Target, a type II toxin-antitoxin system RelE/ParE family toxin from the Terrabacteria group: MERYRVELLPAAYLDLDEIFDYIMAENPHAANEILESIMQSLERLENYPHSGAPLLDRSLKKFSFRMVIIDPYIAFYRFIGNQVIVYRILHGARNYSRLLKDMIE

Starting nanobody (VHH), numbered sequentially along the chain: QWQLVESGGGLVQAGGSLRLSCTASGFTVSDYIMGWYRQTAGNEREWVAFISISGSLVYADSVKGRFTISRDNAKNTVYLQMNSLKPEDTAVYYCATFGPDPSRSGLLKWYWGQGTPVTVSS

Here is the predicted structure of the unmutated complex.
């Protein structure tokens, strides 16, 4: 059974820090659970790296980003070099297309 | 191998103070979320204090104004200064961080120390 590496880039880990900080201020009982929930959702990519929804943004389509939805957050990743690279984990209302483009270019 | 070791717990009278220490090995404390939690018998662990990578400090309402979390990067240590202690602060205190799980391919998990017991007598 093939198991692919899932790696969070530094920017994605800082996104988790921001999410945790925000949740701790509002509902500390949920804060540990949200981080674990995000990791559980990403765990599926170890076996099913193409299971995330494709990002349909025209300016980014050639980079083959995919999304995992952990409402209200979205994890943006690519499957390259036989590994999953998580670029950002952002609230779905943010302008993620520009943020992702800045990381690629 | 990531490891967290708490120290500084003990028996103290109400109104007293203790400083808990959490020394990390295997990683740099300023690169990860660090927090203090506590647990009484028969209950789930509850959050006490948190310091973000950026240095933001957050406290549970029950300890705000009495407890202070801080970081000493030179010693790779996080502290919890506990002042004006009350009997309801009696618990086992755990240091925690969220970091890479070596049994998985880069996904993260919570790491916990073994805990340091604190007893506040009335």
């Amino acid at each position: 059974m093939e198991r692919y590496r899932v790696e969070l880039l530094p920017a994605a880990y800082l996104d988790l820090d921001e999410i945790f900080d925000y949740i701790m201020a509002e509902n500390p009982h949920a804060a540990n659970e949200i981080l674990e929930s995000i990791m559980q959702s990403l765990e599926r990519l170890e076996n099913y790296p193409h299971s995330g929804a494709p990002l349909l943004d025209r300016s980014l389509k050639k980079f083959s980003f995919r999304m995992v939805i952990i409402d209200p957050y979205i994890a943006f990743y690519r499957f390259i070099g036989n590994q999953v690279i998580v670029y950002r984990i952002l609230h779905g209302a943010r302008n993620y297309s520009r943020l992702l483009k800045d990381m690629i270019e | 191998q990531w490891q967290l070791v708490e120290s500084g717990g003990g028996l103290v009278q109400a109104g007293g103070s203790l400083r808990l220490s959490c020394t990390a090995s295997g990683f740099t404390v300023s690169d990860y979320i660090m927090g203090w939690y506590r647990q009484t018998a028969g209950n789930e662990r509850e959050w006490v204090a948190f310091i973000s990578i950026s240095g933001s400090l957050v406290y549970a309402d029950s300890v705000k104004g009495r407890f202070t979390i801080s970081r000493d990067n030179a010693k790779n240590t996080v502290y919890l200064q506990m002042n004006s202690l009350k009997p309801e602060d009696t618990a086992v205190y755990y240091c925690a961080t969220f970091g890479p799980d070596p049994s998985r391919s880069g996904l993260l998990k919570w790491y916990w120390g073994q805990g340091t017991p604190v007893t506040v007598s009335s």

Nothing here was measured, and all structures and outcomes are computed predictions.

Design 1, I53N — predicted call: worse than the starting nanobody, which served as the current lead. In CDR2, I53 had packed against target L14 and D17, with a backbone hydrogen bond to D17. The variant could not be placed reliably on the target. A polar amide was probably a poor substitute for a hydrocarbon side chain beside L14.

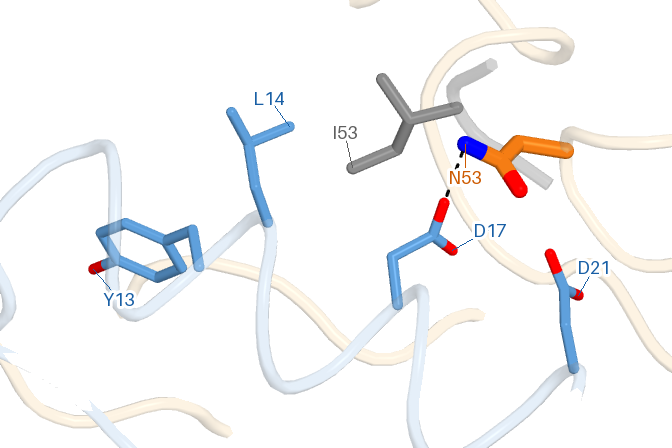
I53N near target Y13, L14, D17 and D21, with the old side chain in gray, the new one in orange and target residues in blue. These views use one predicted model apiece and draw its polar contacts as dashes; the description keeps to bonds found in a majority of the models.

Design 2 combined S56D in CDR2 with L108I in CDR3. Predicted consequence: weakened binding. Binder S56 had only grazed target D21, while L108 had rested on target Y13 and M39. No dependable pose emerged. Charge repulsion near D21 or an awkward fit of the β-branched isoleucine could have been responsible.

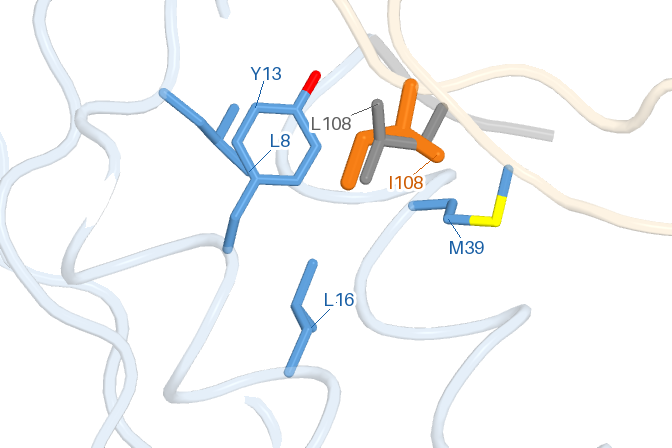
L108I with target L8, Y13, L16 and M39.

Design 3, with F98I, was expected to bind far less avidly than the current lead. The ring of F98 in CDR3 had lain against target L35 and M39, a hydrophobic patch on a helix. The variant's binding mode was uncertain, but the shorter isoleucine plausibly could not replace that broad, flat surface.

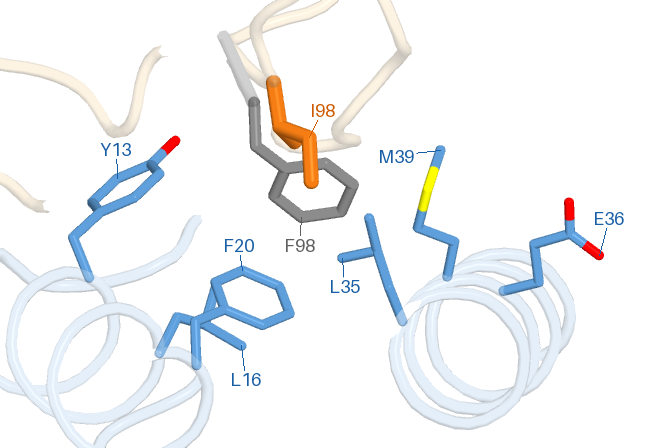
F98I among target Y13, L16, F20, L35, E36 and M39.

Design 4 carried S52R and V58H, both in CDR2. Against the current lead, it likely won on predicted binding, and by a wide margin. Where S52 had just brushed target D17, R52 packed against D17 and D21 and formed salt bridges with them. Binder position 58 traded packing on target M24 for a hydrogen bond to D21, and binder I33 gained a backbone hydrogen bond to target Y13. Both new side chains seemed suited to this acidic stretch of helix, though neither could be credited alone. This design became the current lead.

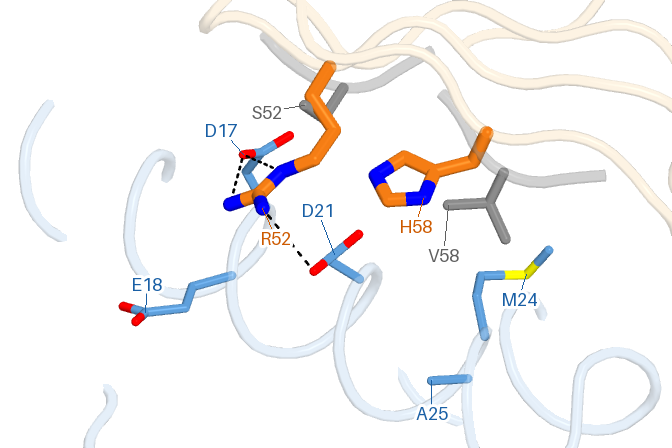
S52R and V58H with target D17, E18, D21, M24 and A25.

Design 5, L107R — predicted call: far worse. In CDR3, L107 had nestled among target V6, M39, L42 and E43. Arginine might have paired with E43, but no convincing complex was obtained. The cost of putting a long, charged side chain among otherwise nonpolar neighbours probably dominated.

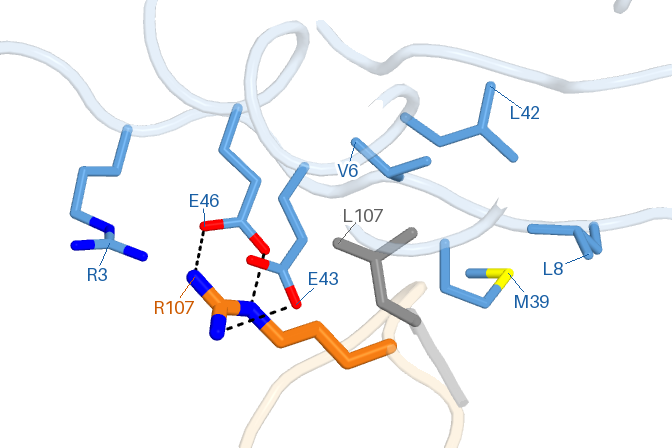
L107R with target R3, V6, L8, M39, L42, E43 and E46.

Design 6 introduced W110L in CDR3. Predicted consequence: greatly weakened binding. The tryptophan had spanned target F20, N32, L35 and E36 and hydrogen-bonded to the backbone of N32, whereas leucine reached only E36. Binder Y32 and I33 also lost contacts with target Y13, and framework Y37 came away from target N32. A new backbone hydrogen bond between binder G106 and target V6 apparently could not make up for the missing indole.

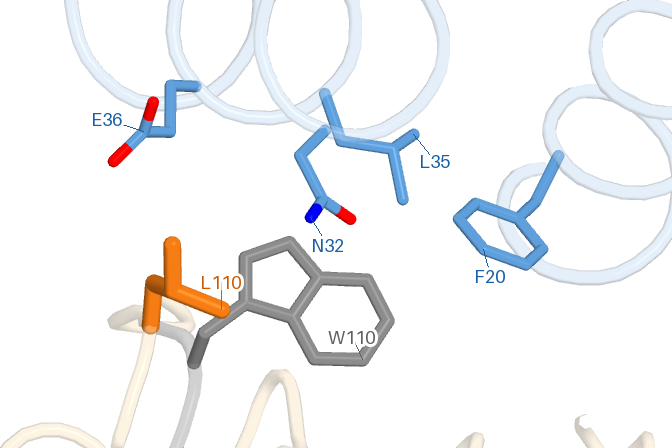
W110L beside target F20, N32, L35 and E36.

Design 7, with L108Y and W110Y, was expected to bind far less avidly than the current lead. It yielded no reliable structure. Tyrosine may have crowded the space L108 had occupied by target Y13 and M39, or failed to reproduce the reach and hydrogen bonding of W110 around target N32. The two effects could not be separated.

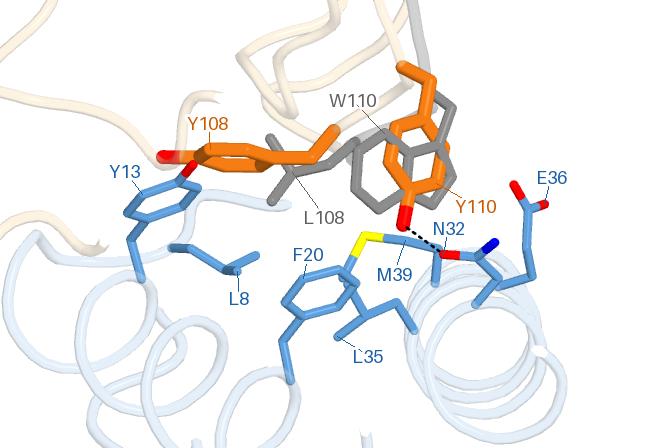
L108Y and W110Y with target L8, Y13, F20, N32, L35, E36 and M39.

Design 8 paired Y32N in CDR1 with L107A. Against the current lead, it likely lost heavily on predicted binding. Binder Y32 had leaned on target Y13, and L107 had filled the site around target V6 and L42. The pose was unresolved, but both mutations removed packing surface, and either loss could have mattered.

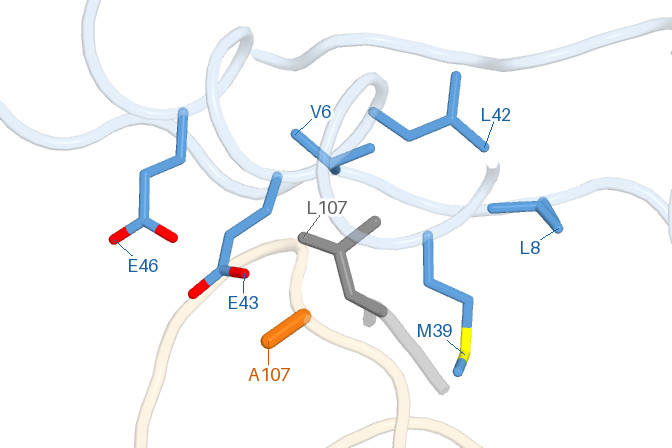
L107A with target V6, L8, M39, L42, E43 and E46.

Design 9, R52Y with R104L — predicted call: far worse. Binder R52 had formed salt bridges with target D17 and D21, as had CDR3 residue R104 with target E43. Neither replacement could pair with an acid in that way, and the variant had no trustworthy pose. Lost charge was one possible cause, and the rigid bulk of tyrosine at 52 was another.

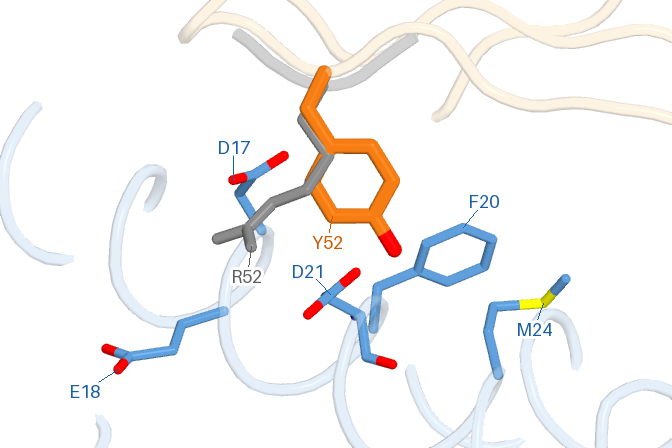
R52Y, laid onto the earlier design's pose, with target D17, E18, F20, D21 and M24.

Design 10 introduced L108P. Predicted consequence: strengthened binding. Proline kept the contacts with target Y13 and M39 and added L8. Nearby, binder R104 gained a salt bridge to target E46 and binder S105 packed against target V6. In exchange, binder I33 and F98 lost backbone hydrogen bonds to target Y13, and binder L107 left target M39. Proline restricts the backbone and may have held CDR3 in a favorable shape. The current lead now carried S52R, V58H and L108P.

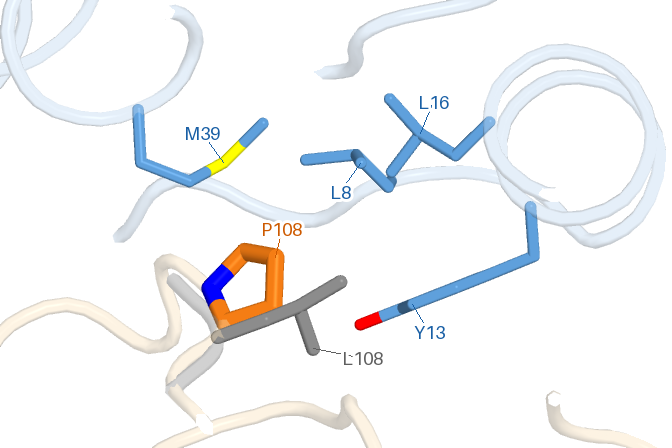
L108P with target L8, Y13, L16 and M39.

Design 11, with L107H, was expected to bind far less avidly than the current lead. L107 had been touching target V6, L42, E43 and E46, and the histidine variant could not be positioned with confidence. As with arginine, a polar side chain seemed a poor match for this site despite the glutamates bordering it.

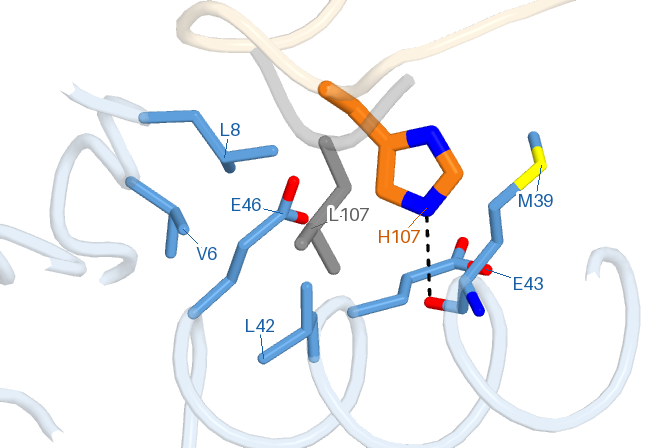
L107H among target V6, L8, M39, L42, E43 and E46.

Design 12 carried I53V. Against the current lead, it likely lost on predicted binding by a large margin. I53 had packed against target Y13, L14 and D17. Valine is only a carbon smaller and may have fallen short of that surface, but without a reliable pose the size of the penalty went unexplained.

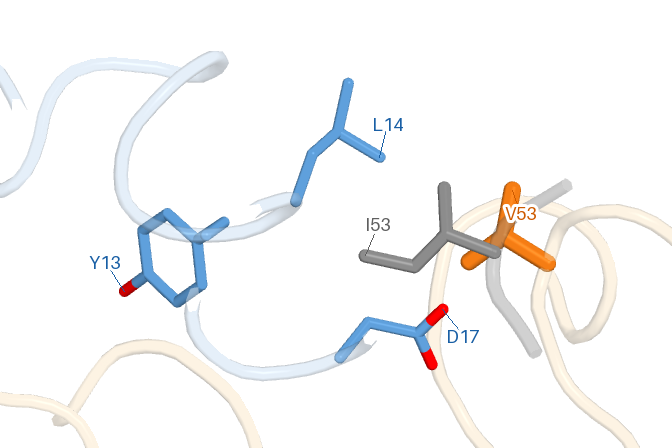
I53V beside target Y13, L14 and D17.

Design 13, F50E with L107F — predicted call: far worse. In CDR2, F50 had covered target F20, D21 and M24, so glutamate would have removed aromatic packing and brought a negative charge near D21. Phenylalanine at 107 may also have been too bulky beside target V6 and L42. No credible pose was available to distinguish these explanations.

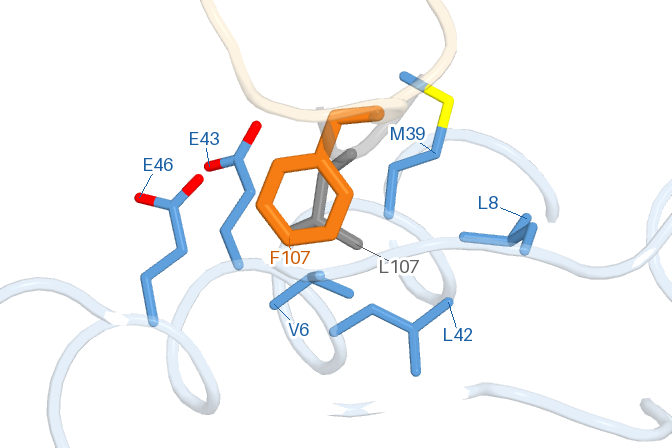
L107F with target V6, L8, M39, L42, E43 and E46.

Design 14 repeated F98I, now on the lead containing P108. Predicted consequence: greatly weakened binding. F98 had contacted target L16, L35 and M39, and isoleucine kept only L35. Packing was also lost between binder I33 and target D17, binder I53 and target Y13, and binder S105 and target V6. Together with design 3, this suggested that the aromatic ring helped to seat the binder.

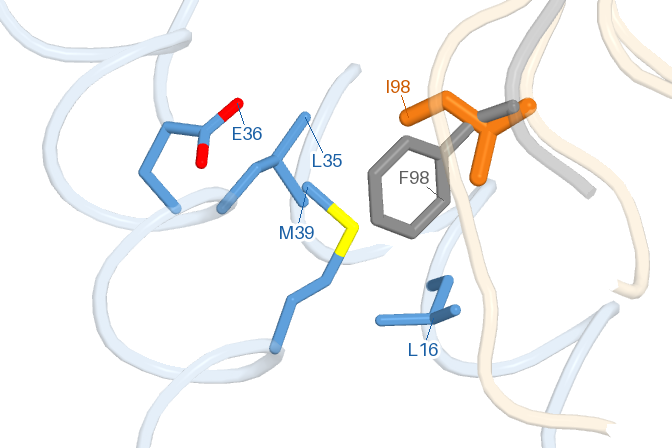
F98I with target L16, L35, E36 and M39.

Design 15, with R52S, was expected to bind more avidly than the current lead. The salt bridges to target D17 and D21 gave way to a hydrogen bond from serine to D21. Neighbouring binder S54 gained hydrogen bonds to both aspartates, including a backbone bond to D17, although binder Y37 lost its packing on target N32 and W110 its packing on target F20. The small side chain may have let CDR2 settle against the helix. The result also hinted that V58H had supplied the benefit in design 4, though the background had since changed. This became the current lead, retaining V58H and L108P.

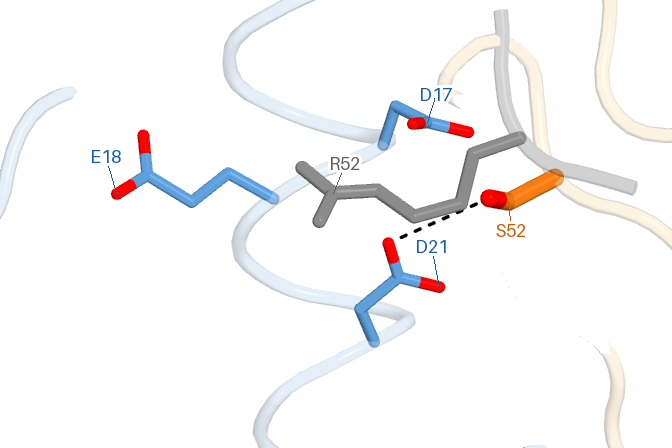
R52S beside target D17, E18 and D21.

Design 16 combined H58K with L107F. Against the current lead, it likely lost heavily on predicted binding. H58 had hydrogen-bonded to target D21 and packed against D21 and M24, while lysine formed a salt bridge with D21 and touched A25. F107 kept the backbone hydrogen bond to target V6 and most of leucine's packing, exchanging E46 for M39. Among other shifts, binder F50 lost target M24, S52 lost its bond to target D21, and I53 lost target Y13. Disturbance of CDR2 may have outweighed the new contacts, but neither mutation could be singled out.

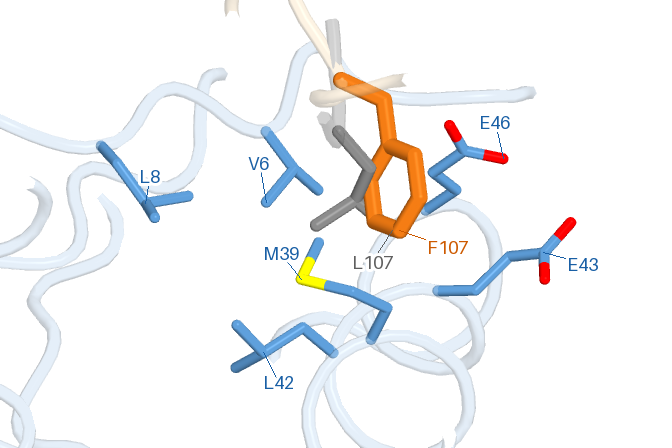
L107F among target V6, L8, M39, L42, E43 and E46.

Design 17, S52T with P100V — predicted call: worse. Threonine packed against target F20 instead of hydrogen-bonding to D21, and binder S54 lost its bond to D21 too. In CDR3, position 100 only skimmed target Y13 as either proline or valine. The lost hydrogen bonds offered the more visible explanation, although removing a proline could also have loosened CDR3.

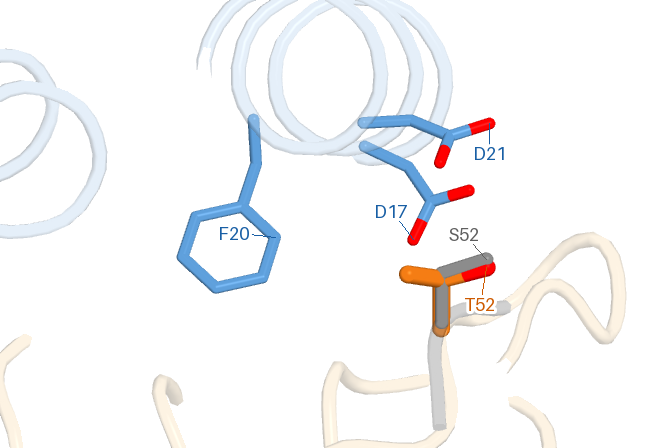
S52T with target D17, F20 and D21.

Design 18 introduced I53K. Predicted consequence: greatly weakened binding. Isoleucine had packed against target Y13, L14 and D17, with a backbone hydrogen bond to D17. Lysine made only glancing contact with L14 and D17 and formed no salt bridge. Binder S54 lost its hydrogen bonds to D17, and binder Y32 left target Y13, although binder G106 gained a backbone bond there. A snug nonpolar fit at 53 appeared to support the polar contacts around it.

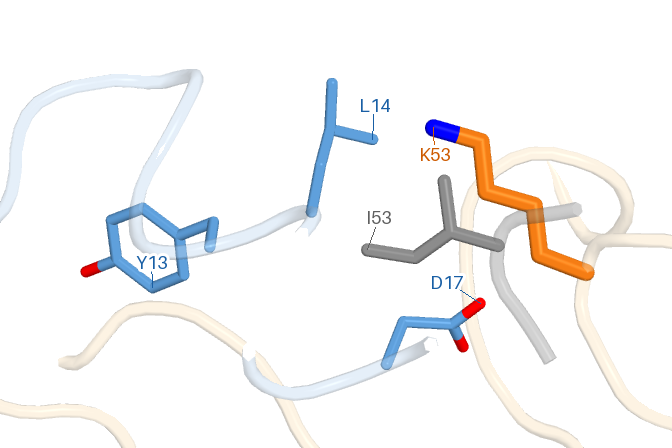
I53K beside target Y13, L14 and D17.

Design 19, with F98Y, was expected to bind about as avidly as the current lead. Tyrosine kept the contact with target L35 but lost M39. Binder P100 gained packing on target Y13, while I33 and W110 lost theirs on target D17 and E36, respectively. Because isoleucine had also lost M39 and fared much worse, the ring itself seemed more important than that particular contact. The mutation was not carried forward.

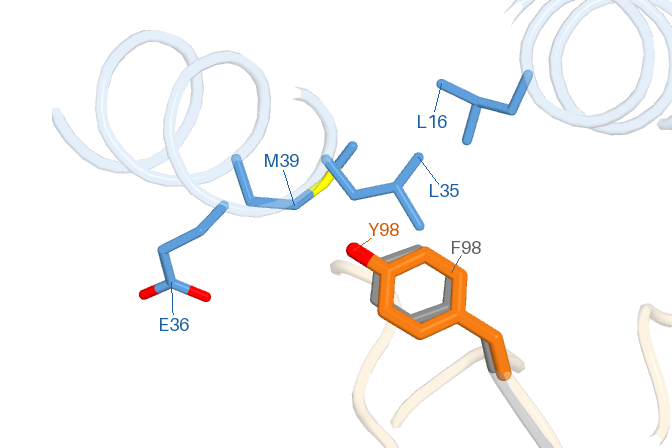
F98Y with target L16, L35, E36 and M39.

The best overall was design 15, which differed from the start by V58H and L108P. Its interface was modelled with confidence, and its predicted binding was far better than that of the starting nanobody.

Final sequence: QWQLVESGGGLVQAGGSLRLSCTASGFTVSDYIMGWYRQTAGNEREWVAFISISGSLHYADSVKGRFTISRDNAKNTVYLQMNSLKPEDTAVYYCATFGPDPSRSGLPKWYWGQGTPVTVSS

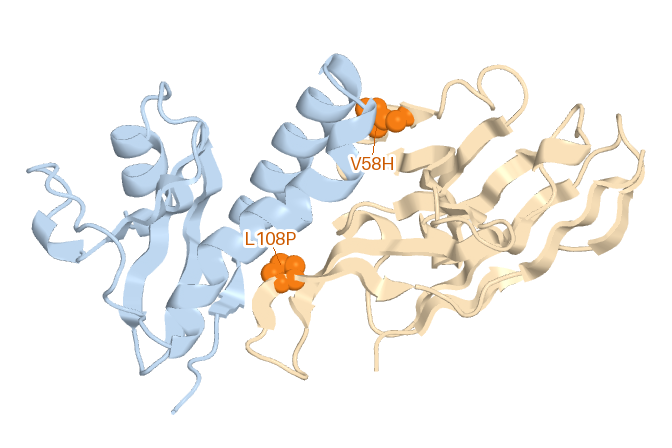
The whole final complex, with the target in pale blue, the binder in pale orange and the side chains from V58H and L108P as orange spheres.

Taken together, the predictions favored a binder that met the target's acidic D17 and D21 with hydrogen bonds from CDR2, supplied by S52, S54, S56 and H58. Opposite charge was not a dependable guide, since serine outperformed arginine at 52. Nonpolar packing surrounded these bonds, with binder I33, W47 and F50 along target F20, M24 and P28, and binder Y32 on target Y13. Position 53 favored isoleucine against target Y13 and L14, and asparagine, lysine and even valine all lowered predicted binding.

In CDR3, the predictions favored an aromatic ring at 98, either phenylalanine or tyrosine, against target L35. They preferred leucine at 107 beside target V6 and L42, where the backbones of binder S105 and L107 hydrogen-bonded to the target strand at V6. Proline suited 108, against target L8, Y13 and M39, and tryptophan was preferred at 110, although it packed only on target E36 in the final model. The clearest things to avoid were polar or charged side chains at 53 and 107, a shorter side chain at 53, and aliphatic replacements for the rings at 98 and 110. Acidic residues near target D21 and phenylalanine at 107 also looked unfavorable, but were seen only alongside other mutations.